Designing an antibody against Cas2

How does an antibody hold a largely helical surface where long, positively charged side chains lie beside acidic ones and small nonpolar patches? Each charge it buries needs a partner to replace the surrounding water. The target here is the CRISPR-associated endoribonuclease Cas2 from Verrucomicrobiota, and the binder is an antibody Fv. All structures and binding outcomes below are computed, and none has been measured.

Target sequence: MLTIVAYDIADPKRLRAVAKACEDFGVRVQYSVFECRLEADRFDDFWIELQGIIEPKEDRLVAYRVCAACARGIQTAGCMVCSEKAVAYVL

Starting design: VH: QVQLVQSGAEVKKPGASVKVSCKASGYTSTKLFIHWVRQAPGQGLEWMGETLVSNGSTTYNEKFKGKATMTRDTSTSTAYMELSSLRSEDTAVYYCTIEDFNDSDKDYWGQGTLVTVSS VL: DIVMTQTPLSLSVTPGQPASISCRSSQSSPYPGLSTSLEWYLQKPGQSPKLLIYKISNRASGVPDRFSGSGSGTGFTLKISRVEAEDVGVYYCFQMTLDYATFGGGTKLEIK

Folding the sequences together gives this model.
Amino acid sequence: MLTIVAYDIADPKRLRAVAKACEDFGVRVQYSVFECRLEADRFDDFWIELQGIIEPKEDRLVAYRVCAACARGIQTAGCMVCSEKAVAYVL
Amino acid sequence: QVQLVQSGAEVKKPGASVKVSCKASGYTSTKLFIHWVRQAPGQGLEWMGETLVSNGSTTYNEKFKGKATMTRDTSTSTAYMELSSLRSEDTAVYYCTIEDFNDSDKDYWGQGTLVTVSS
Amino acid sequence: DIVMTQTPLSLSVTPGQPASISCRSSQSSPYPGLSTSLEWYLQKPGQSPKLLIYKISNRASGVPDRFSGSGSGTGFTLKISRVEAEDVGVYYCFQMTLDYATFGGGTKLEIK
């Protein structure tokens, strides 16, 4: 199941923690947007971890579950994450 | 009251390993980073790496990849930093410090652990 | 990687006079929301470092209001409006990215 996780985090320390947690469970597609392909139980654990990091009065989390048909329709353009300088990618 | 207590000073020979511990007493949350910071004699502070305590994920300063290994044990609230293949230039004071996500106006530092590498 | 350059390397200040310390990053943070990660630390002689300023301009708990921080982009400043004897030590700026953190080279503050 594809889930799109997006966040808006007000504090740089919490932002780093959210980003690092997301990198363990998904692929970055924008600075604060990840694609997660996880079984429901693993996603629930991940979601609990994220909620434990944020400050609800200042921060926002959202998850959008995407059906297979809708996932096939995803379009992209441009560089997903770009450096101001040319950087060699290691995959 | 939160305190970080590090293991005692070590004297090692070149080629040996050392493992520094950092125990957080009075602090039970896993909502934090633990950072390790080096200070060679007469020198400034140098960031070595960090561990996200909730899941154990670690990020190293490139300079210390393959040299340092950072781990944590949430059951004892203790972080560890191990240095391998010690050389004389590894002589320094090593600090642990907590970065609390939800309490940005406070910091907690260990007292520092002097590691001396001499023949 | 971001390199943090502090100036001056040392200061000698008469008590009661102002002091100013600069920190310059080699580039702006590439990640939205991390441009404000700049912190200032003081390491007094024989002690562990201690946080003075977080998020560029916020004073840490217990820090006197004679300390202030400012800046944006690549340039940051720590100011002490009236230097006191207990302010002696080495001041460090510190900045975080998503996967790296770095200290400035330090600025030693002395009295007289």

Numbering runs sequentially along each chain rather than following an antibody scheme. Each round edits the incumbent, the best design so far.

Problem 1. The heavy-chain edits are N to V at position 55, S to R at position 57 and N to E at position 102. N55 hydrogen-bonds to target D24 and E49, S57 rests against target K20, and N102 grazes target R14, G52 and I53. Does this make a better predicted binder?

Solution. No, it is about the same. R57 forms salt bridges with target E23 and D24, but V55 merely leans on target E49, E102 makes no lasting contact, and heavy-chain E99 loses its bridge to target R16. Gains and losses may cancel.

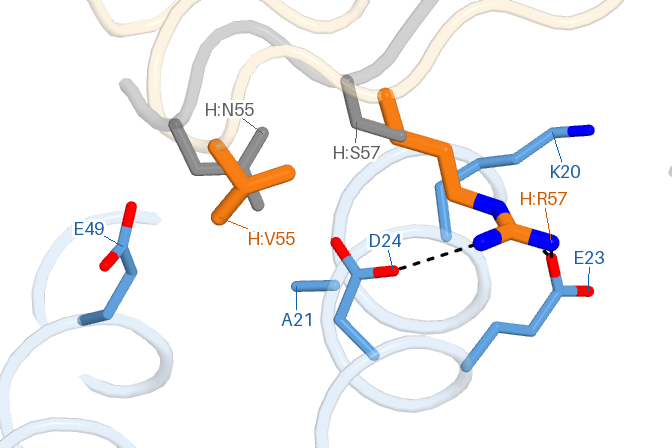
Heavy-chain S to R at position 57 and N to V at position 55 near target K20, E23, D24 and E49, with old side chains gray, new ones orange and target residues blue. Throughout, dashed lines are the polar contacts of just the one model drawn; the discussion ignores those that don't recur across predictions.

Problem 2. The edits are heavy-chain F to I at position 33 and S to D at position 57, and light-chain T to L at position 97. F33 lies against target R16, A17 and K20, S57 touches that lysine, and the T97 backbone hydrogen-bonds to target R16. Is predicted binding better, worse or the same?

Solution. Much the same. L97 keeps the bond, which needs no particular side chain. I33 falls out of contact and D57 sits near the like-charged target D24; the contacts do not explain why this is tolerated.

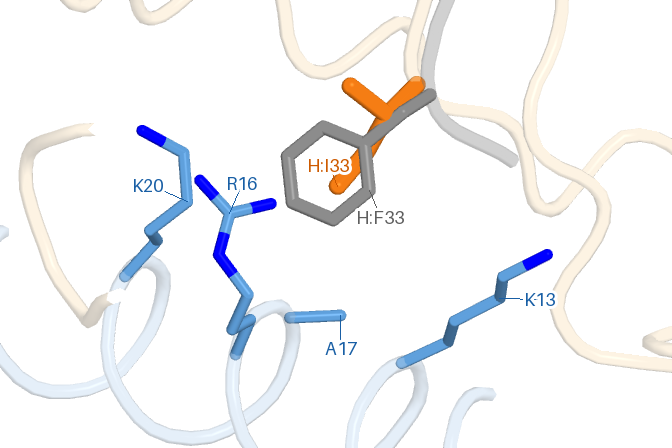
Heavy-chain F to I at position 33, with target K13, R16, A17 and K20.

Problem 3. The edits are heavy-chain T to G at position 59, and light-chain Y to F at position 31 and G to R at position 33. T59 hydrogen-bonds to target K20, light-chain Y31 meets target Y31, and G33 skims target P12 and L15. Do they damage the modelled interface?

Solution. No, binding likely holds. F31 keeps the aromatic contact, and R33 pairs with target D8 and bonds to the target I9 backbone. G59 gives up its hydrogen bond, perhaps offsetting those gains.

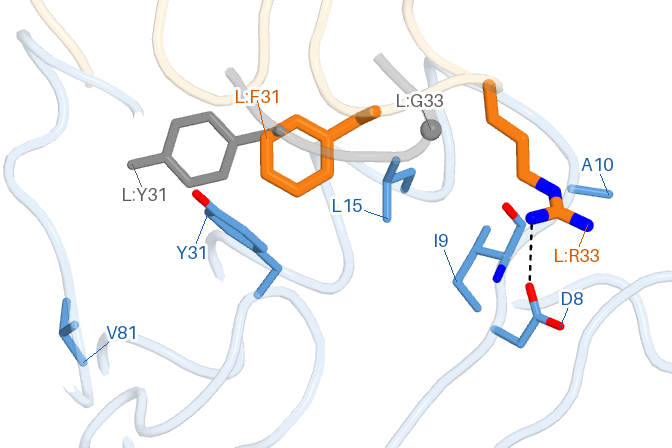
Light-chain G to R at position 33 and Y to F at position 31, with target D8, I9, A10, L15 and Y31.

Problem 4. The light-chain edits are P to H at position 30, whose backbone bonds to target Y31, and G to E at position 33, which skims target P12 and L15. How does this variant compare with the incumbent?

Solution. It is predicted to bind about as well. H30 lies against target Y31, while E33 touches target L15 and approaches the acidic target D8. With either charge accepted at position 33, this edge seems permissive.

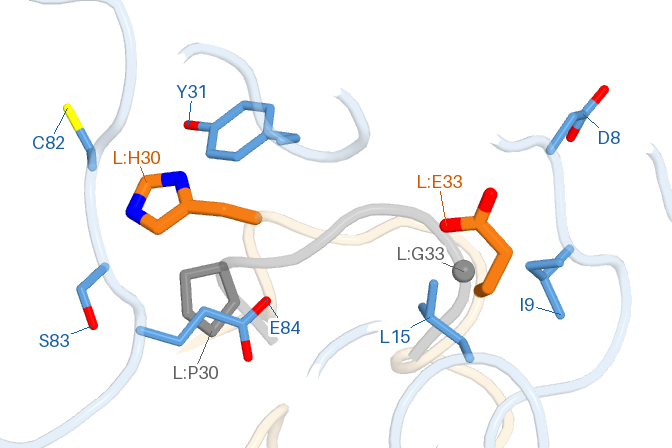
Light-chain P to H at position 30 and G to E at position 33, with target D8, I9, L15 and Y31.

Problem 5. The edits are heavy-chain S to D at position 57, and light-chain P to G at position 32 and S to K at position 37. The old residues touch target K20, Y31 and P12, respectively. Would the binder's hold be compromised?

Solution. Yes, predicted binding is far worse, and no reliable bound arrangement emerges. D57 is tolerated in round 2, which casts suspicion on the light-chain pair. Glycine may loosen the loop, or lysine may crowd a positively charged surface.

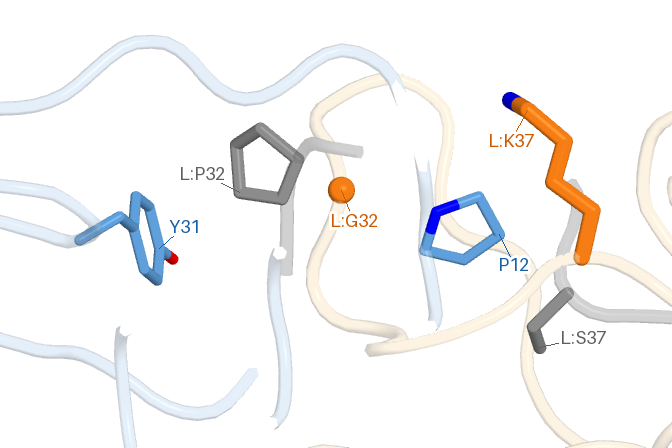
Light-chain S to K at position 37 and P to G at position 32, laid onto the earlier design's pose beside target P12 and Y31.

Problem 6. The edits are heavy-chain S to Q at position 104 and D to I at position 105, and light-chain G to S at position 33. S104 hydrogen-bonds to target D11, D105 has no stable contact, and G33 skims target P12 and L15. Is the variant predicted to be affinity-enhancing, affinity-reducing or neutral?

Solution. Neutral. Q104 keeps the bond and reaches target K13, I105 stays uninvolved, and S33 bonds to the target I9 backbone. Such exposed bonds may only replace bonds to water.

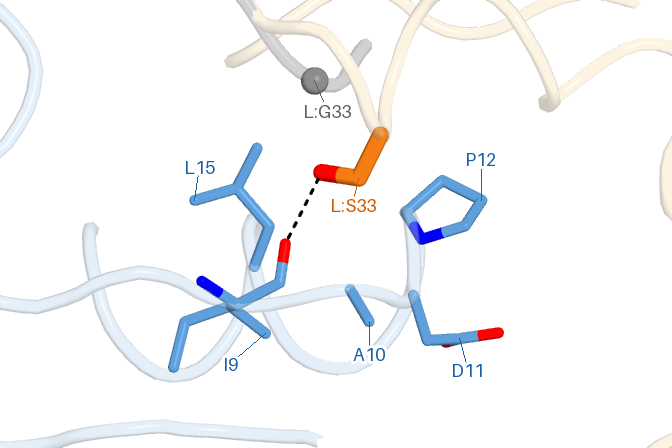
Light-chain G to S at position 33, with target I9, A10, D11, P12 and L15.

Problem 7. The heavy-chain edits are F to L at position 33, which covers target R16, A17 and K20, and T to S at position 58, which has no regular target partner. Is this a better predicted binder?

Solution. No, it is no different. L33 only brushes target R16, and S58 remains unengaged. As in round 2, the ring appears dispensable when a nonpolar side chain replaces it.

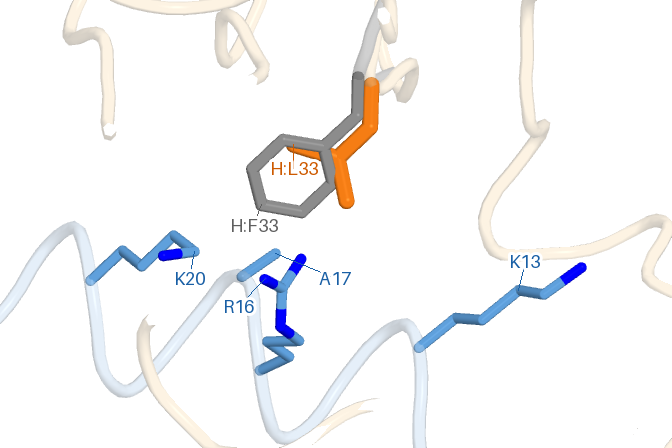
Heavy-chain F to L at position 33, with target K13, R16, A17 and K20.

Problem 8. The heavy-chain edits are S to K at position 57, which touches target K20, and T to D at position 59, which hydrogen-bonds to it. Is predicted binding better, worse or the same?

Solution. About the same, so the starting design remains the incumbent. K57 bridges to target D24 and D59 to target K20. The cost of stripping water from these charges may consume what pairing earns.

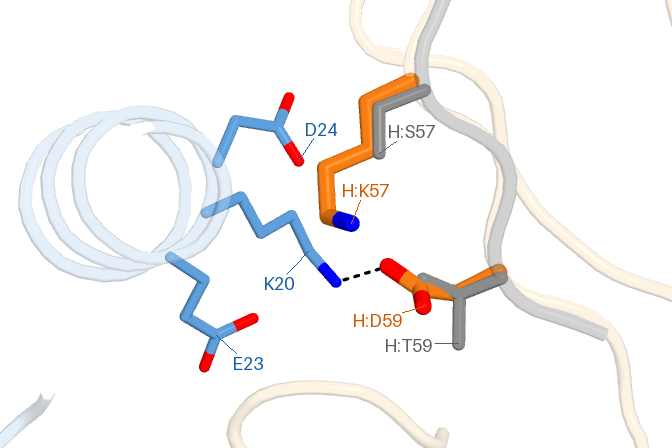
Heavy-chain S to K at position 57 and T to D at position 59, with target K20, E23 and D24.

Problem 9. The edits are heavy-chain F to L at position 101 and N to Y at position 102, and light-chain T to G at position 97. F101 contacts target R14, A17 and I53, N102 grazes target R14, G52 and I53, and the T97 backbone bonds to target R16. Does the modelled interface suffer?

Solution. No, binding likely benefits, and all three edits enter the incumbent. Y102 lies along target R14 and bonds to the backbone of target G52 and I53. L101 meets target K13 and A17, G97 loses its bond, and heavy-chain D100 and S104 gain bonds to target K13. A better-seated CDR-H3 loop is plausible, though no edit is isolated.

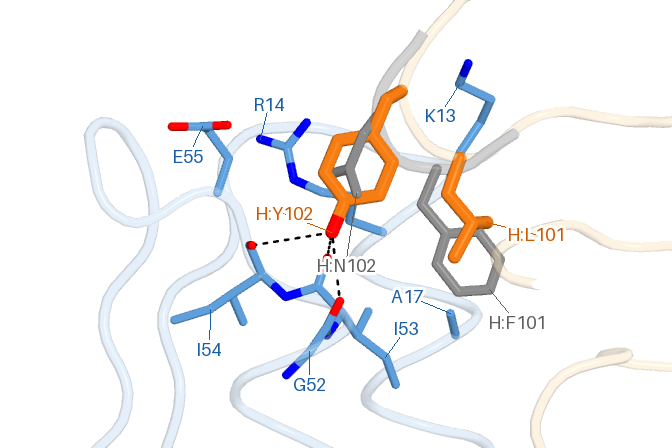
Heavy-chain F to L at position 101 and N to Y at position 102, with target K13, R14, A17, G52 and I53.

Problem 10. The edits are heavy-chain T to W at position 58, which has no regular target partner, and light-chain M to D at position 96, which rests against target R16. How does the variant compare with the incumbent?

Solution. It is predicted to bind more weakly. D96 forms a salt bridge with target R16, while W58 hardly reaches target K20. That arginine already has acidic partners, so methionine's nonpolar cover may suit it better; alternatively, the bulky tryptophan may disturb its loop.

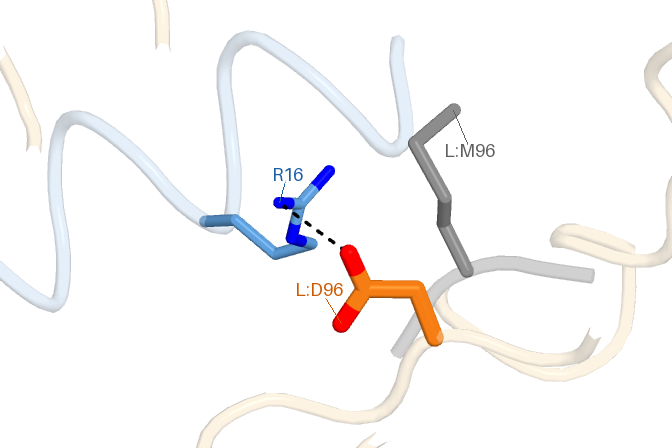
Light-chain M to D at position 96, with target R16.

Problem 11. The edits are heavy-chain F to Q at position 33, which covers target R16, A17 and K20, and light-chain K to M at position 55, which now bridges to target D11 and touches target P12. Would the hold be compromised?

Solution. Yes, it is predicted to weaken. Q33 scarcely meets target R16, and M55 keeps only the proline contact. Heavy-chain E50 and E99 also lose bridges to target K20 and R16, respectively. Since isoleucine and leucine are tolerated at position 33, glutamine's polarity or the loss of light-chain K55 is likelier to matter than the missing ring.

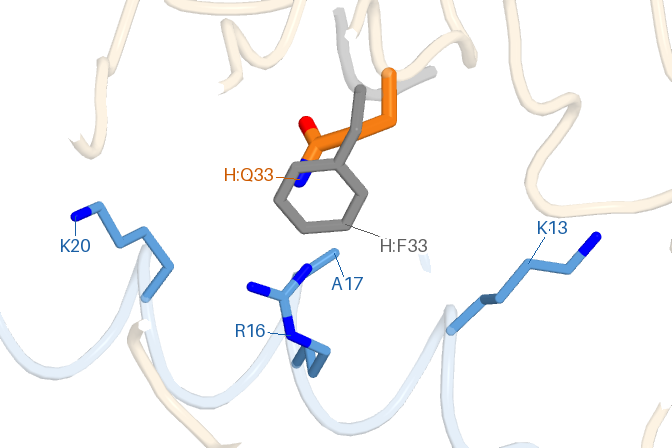
Heavy-chain F to Q at position 33, with target K13, R16, A17 and K20.

Problem 12. The edits are heavy-chain Y to F at position 102, and light-chain Y to F at position 31 and G to I at position 33. Y102 engages target R14 and the backbone of target G52 and I53, light-chain Y31 meets target Y31, and G33 skims target P12 and L15. Is the predicted effect affinity-enhancing, affinity-reducing or neutral?

Solution. Neutral. F102 loses the hydrogen bonds but nestles against target R14, I53 and I54. F31 keeps its contact, and I33 spreads over target A10, D11, P12 and L15. The ring at position 102 may matter more than its hydroxyl.

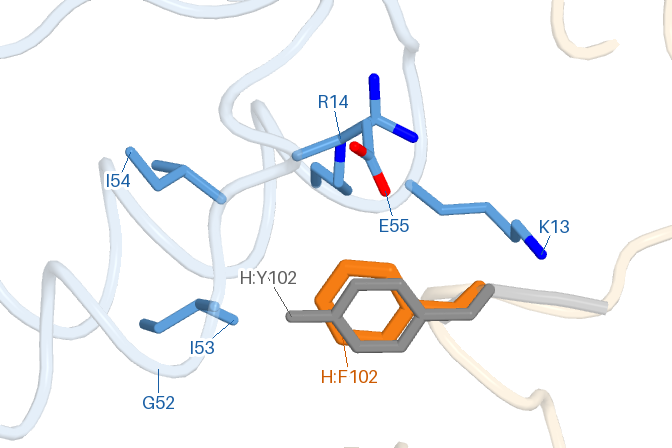
Heavy-chain Y to F at position 102, with target R14, G52, I53 and I54.

Problem 13. The edits are heavy-chain K to L at position 31, which now bonds to the target G52 backbone, and light-chain S to E at position 35, which has no lasting target contact. Do they make a better predicted binder?

Solution. Yes, and both are carried forward. L31 settles against target I53, while E35 stays out of contact and heavy-chain Y102 loses its bond to target G52. Burying nonpolar surface may explain the gain, though glutamate could also attract this basic site from a distance.

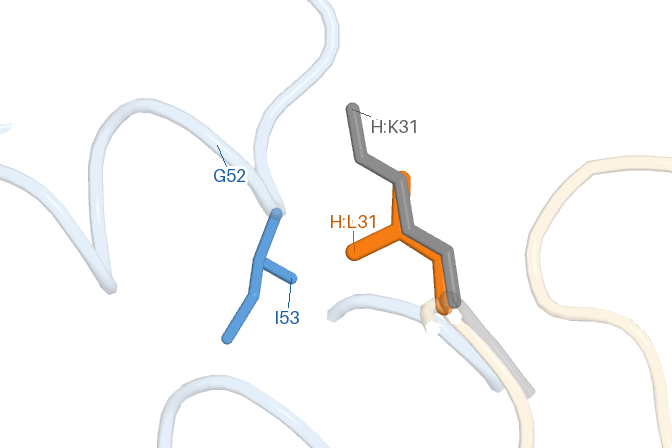
Heavy-chain K to L at position 31, with target G52 and I53.

Problem 14. The edits are heavy-chain L to F at position 52 and S to N at position 104, and light-chain Y to S at position 100. L52 now touches target A17, S104 bonds to target K13, and Y100 makes no persistent contact. Is predicted binding better, worse or the same?

Solution. Better, and all three join the incumbent. F52 spans target A17 and I53, N104 keeps the lysine bond, and S100 remains unengaged. The larger ring plausibly extends the nonpolar contact, although the other edits may contribute.

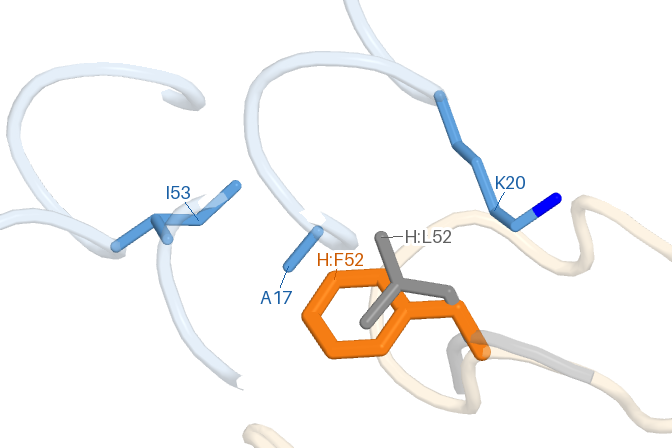
Heavy-chain L to F at position 52, with target A17, K20 and I53.

Problem 15. The edits are heavy-chain F to L at position 52, which spans target A17 and I53, and light-chain L to Y at position 98, which touches target R16, A19 and K20 and bonds to that lysine through its backbone. Do they damage the modelled interface?

Solution. Yes, binding likely suffers. L52 contacts target A17 and K20 but lets go of I53. Y98 shifts toward target L15 and loses the bond to target K20. Either loss could be responsible.

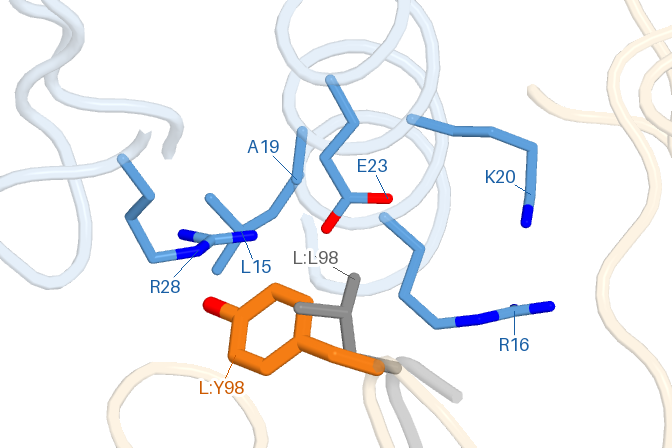
Light-chain L to Y at position 98, with target L15, R16, A19 and K20.

The best design is the round 14 incumbent, carrying the edits of rounds 9, 13 and 14. Its modelled interface is confident, and it is predicted to bind far better than the start.

Final design: VH: QVQLVQSGAEVKKPGASVKVSCKASGYTSTLLFIHWVRQAPGQGLEWMGETFVSNGSTTYNEKFKGKATMTRDTSTSTAYMELSSLRSEDTAVYYCTIEDLYDNDKDYWGQGTLVTVSS VL: DIVMTQTPLSLSVTPGQPASISCRSSQSSPYPGLETSLEWYLQKPGQSPKLLIYKISNRASGVPDRFSGSGSGTGFTLKISRVEAEDVGVYYCFQMGLDSATFGGGTKLEIK

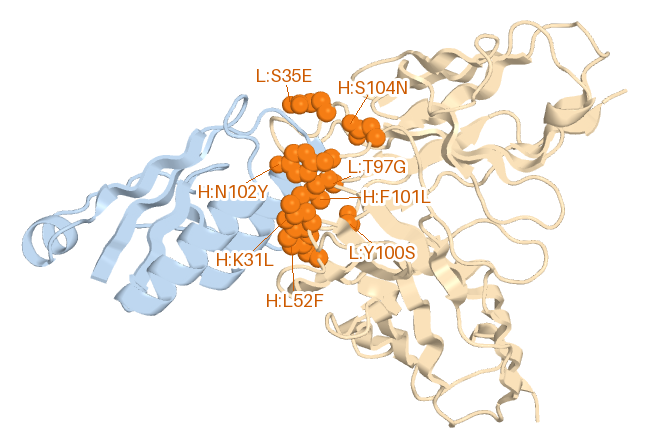
The final complex, with the target pale blue, the binder pale orange and side chains that differ from the start as orange spheres.

What does this target want? As far as grouped edits can show, the predictions favor nonpolar cover for target A17 and I53, from heavy-chain L31 and F52, and an aromatic ring at heavy-chain position 102 beside target R14. They favor keeping heavy-chain position 33 nonpolar, with heavy-chain L101 and light-chain L34, M96 and L98 lining the basic helix. Around these, heavy-chain E50 pairs with target R16 and K20, heavy-chain E99 with target R16, and light-chain K55 with target D11, while heavy-chain N104 and the nearby backbone bond to target K13.

Variants with extra salt bridges from heavy-chain positions 57 and 59 or light-chain position 33 show no predicted gain. The combinations to avoid are light-chain D96 with heavy-chain W58, heavy-chain Q33 with light-chain M55, heavy-chain L52 with light-chain Y98, and above all light-chain G32 and K37 with heavy-chain D57.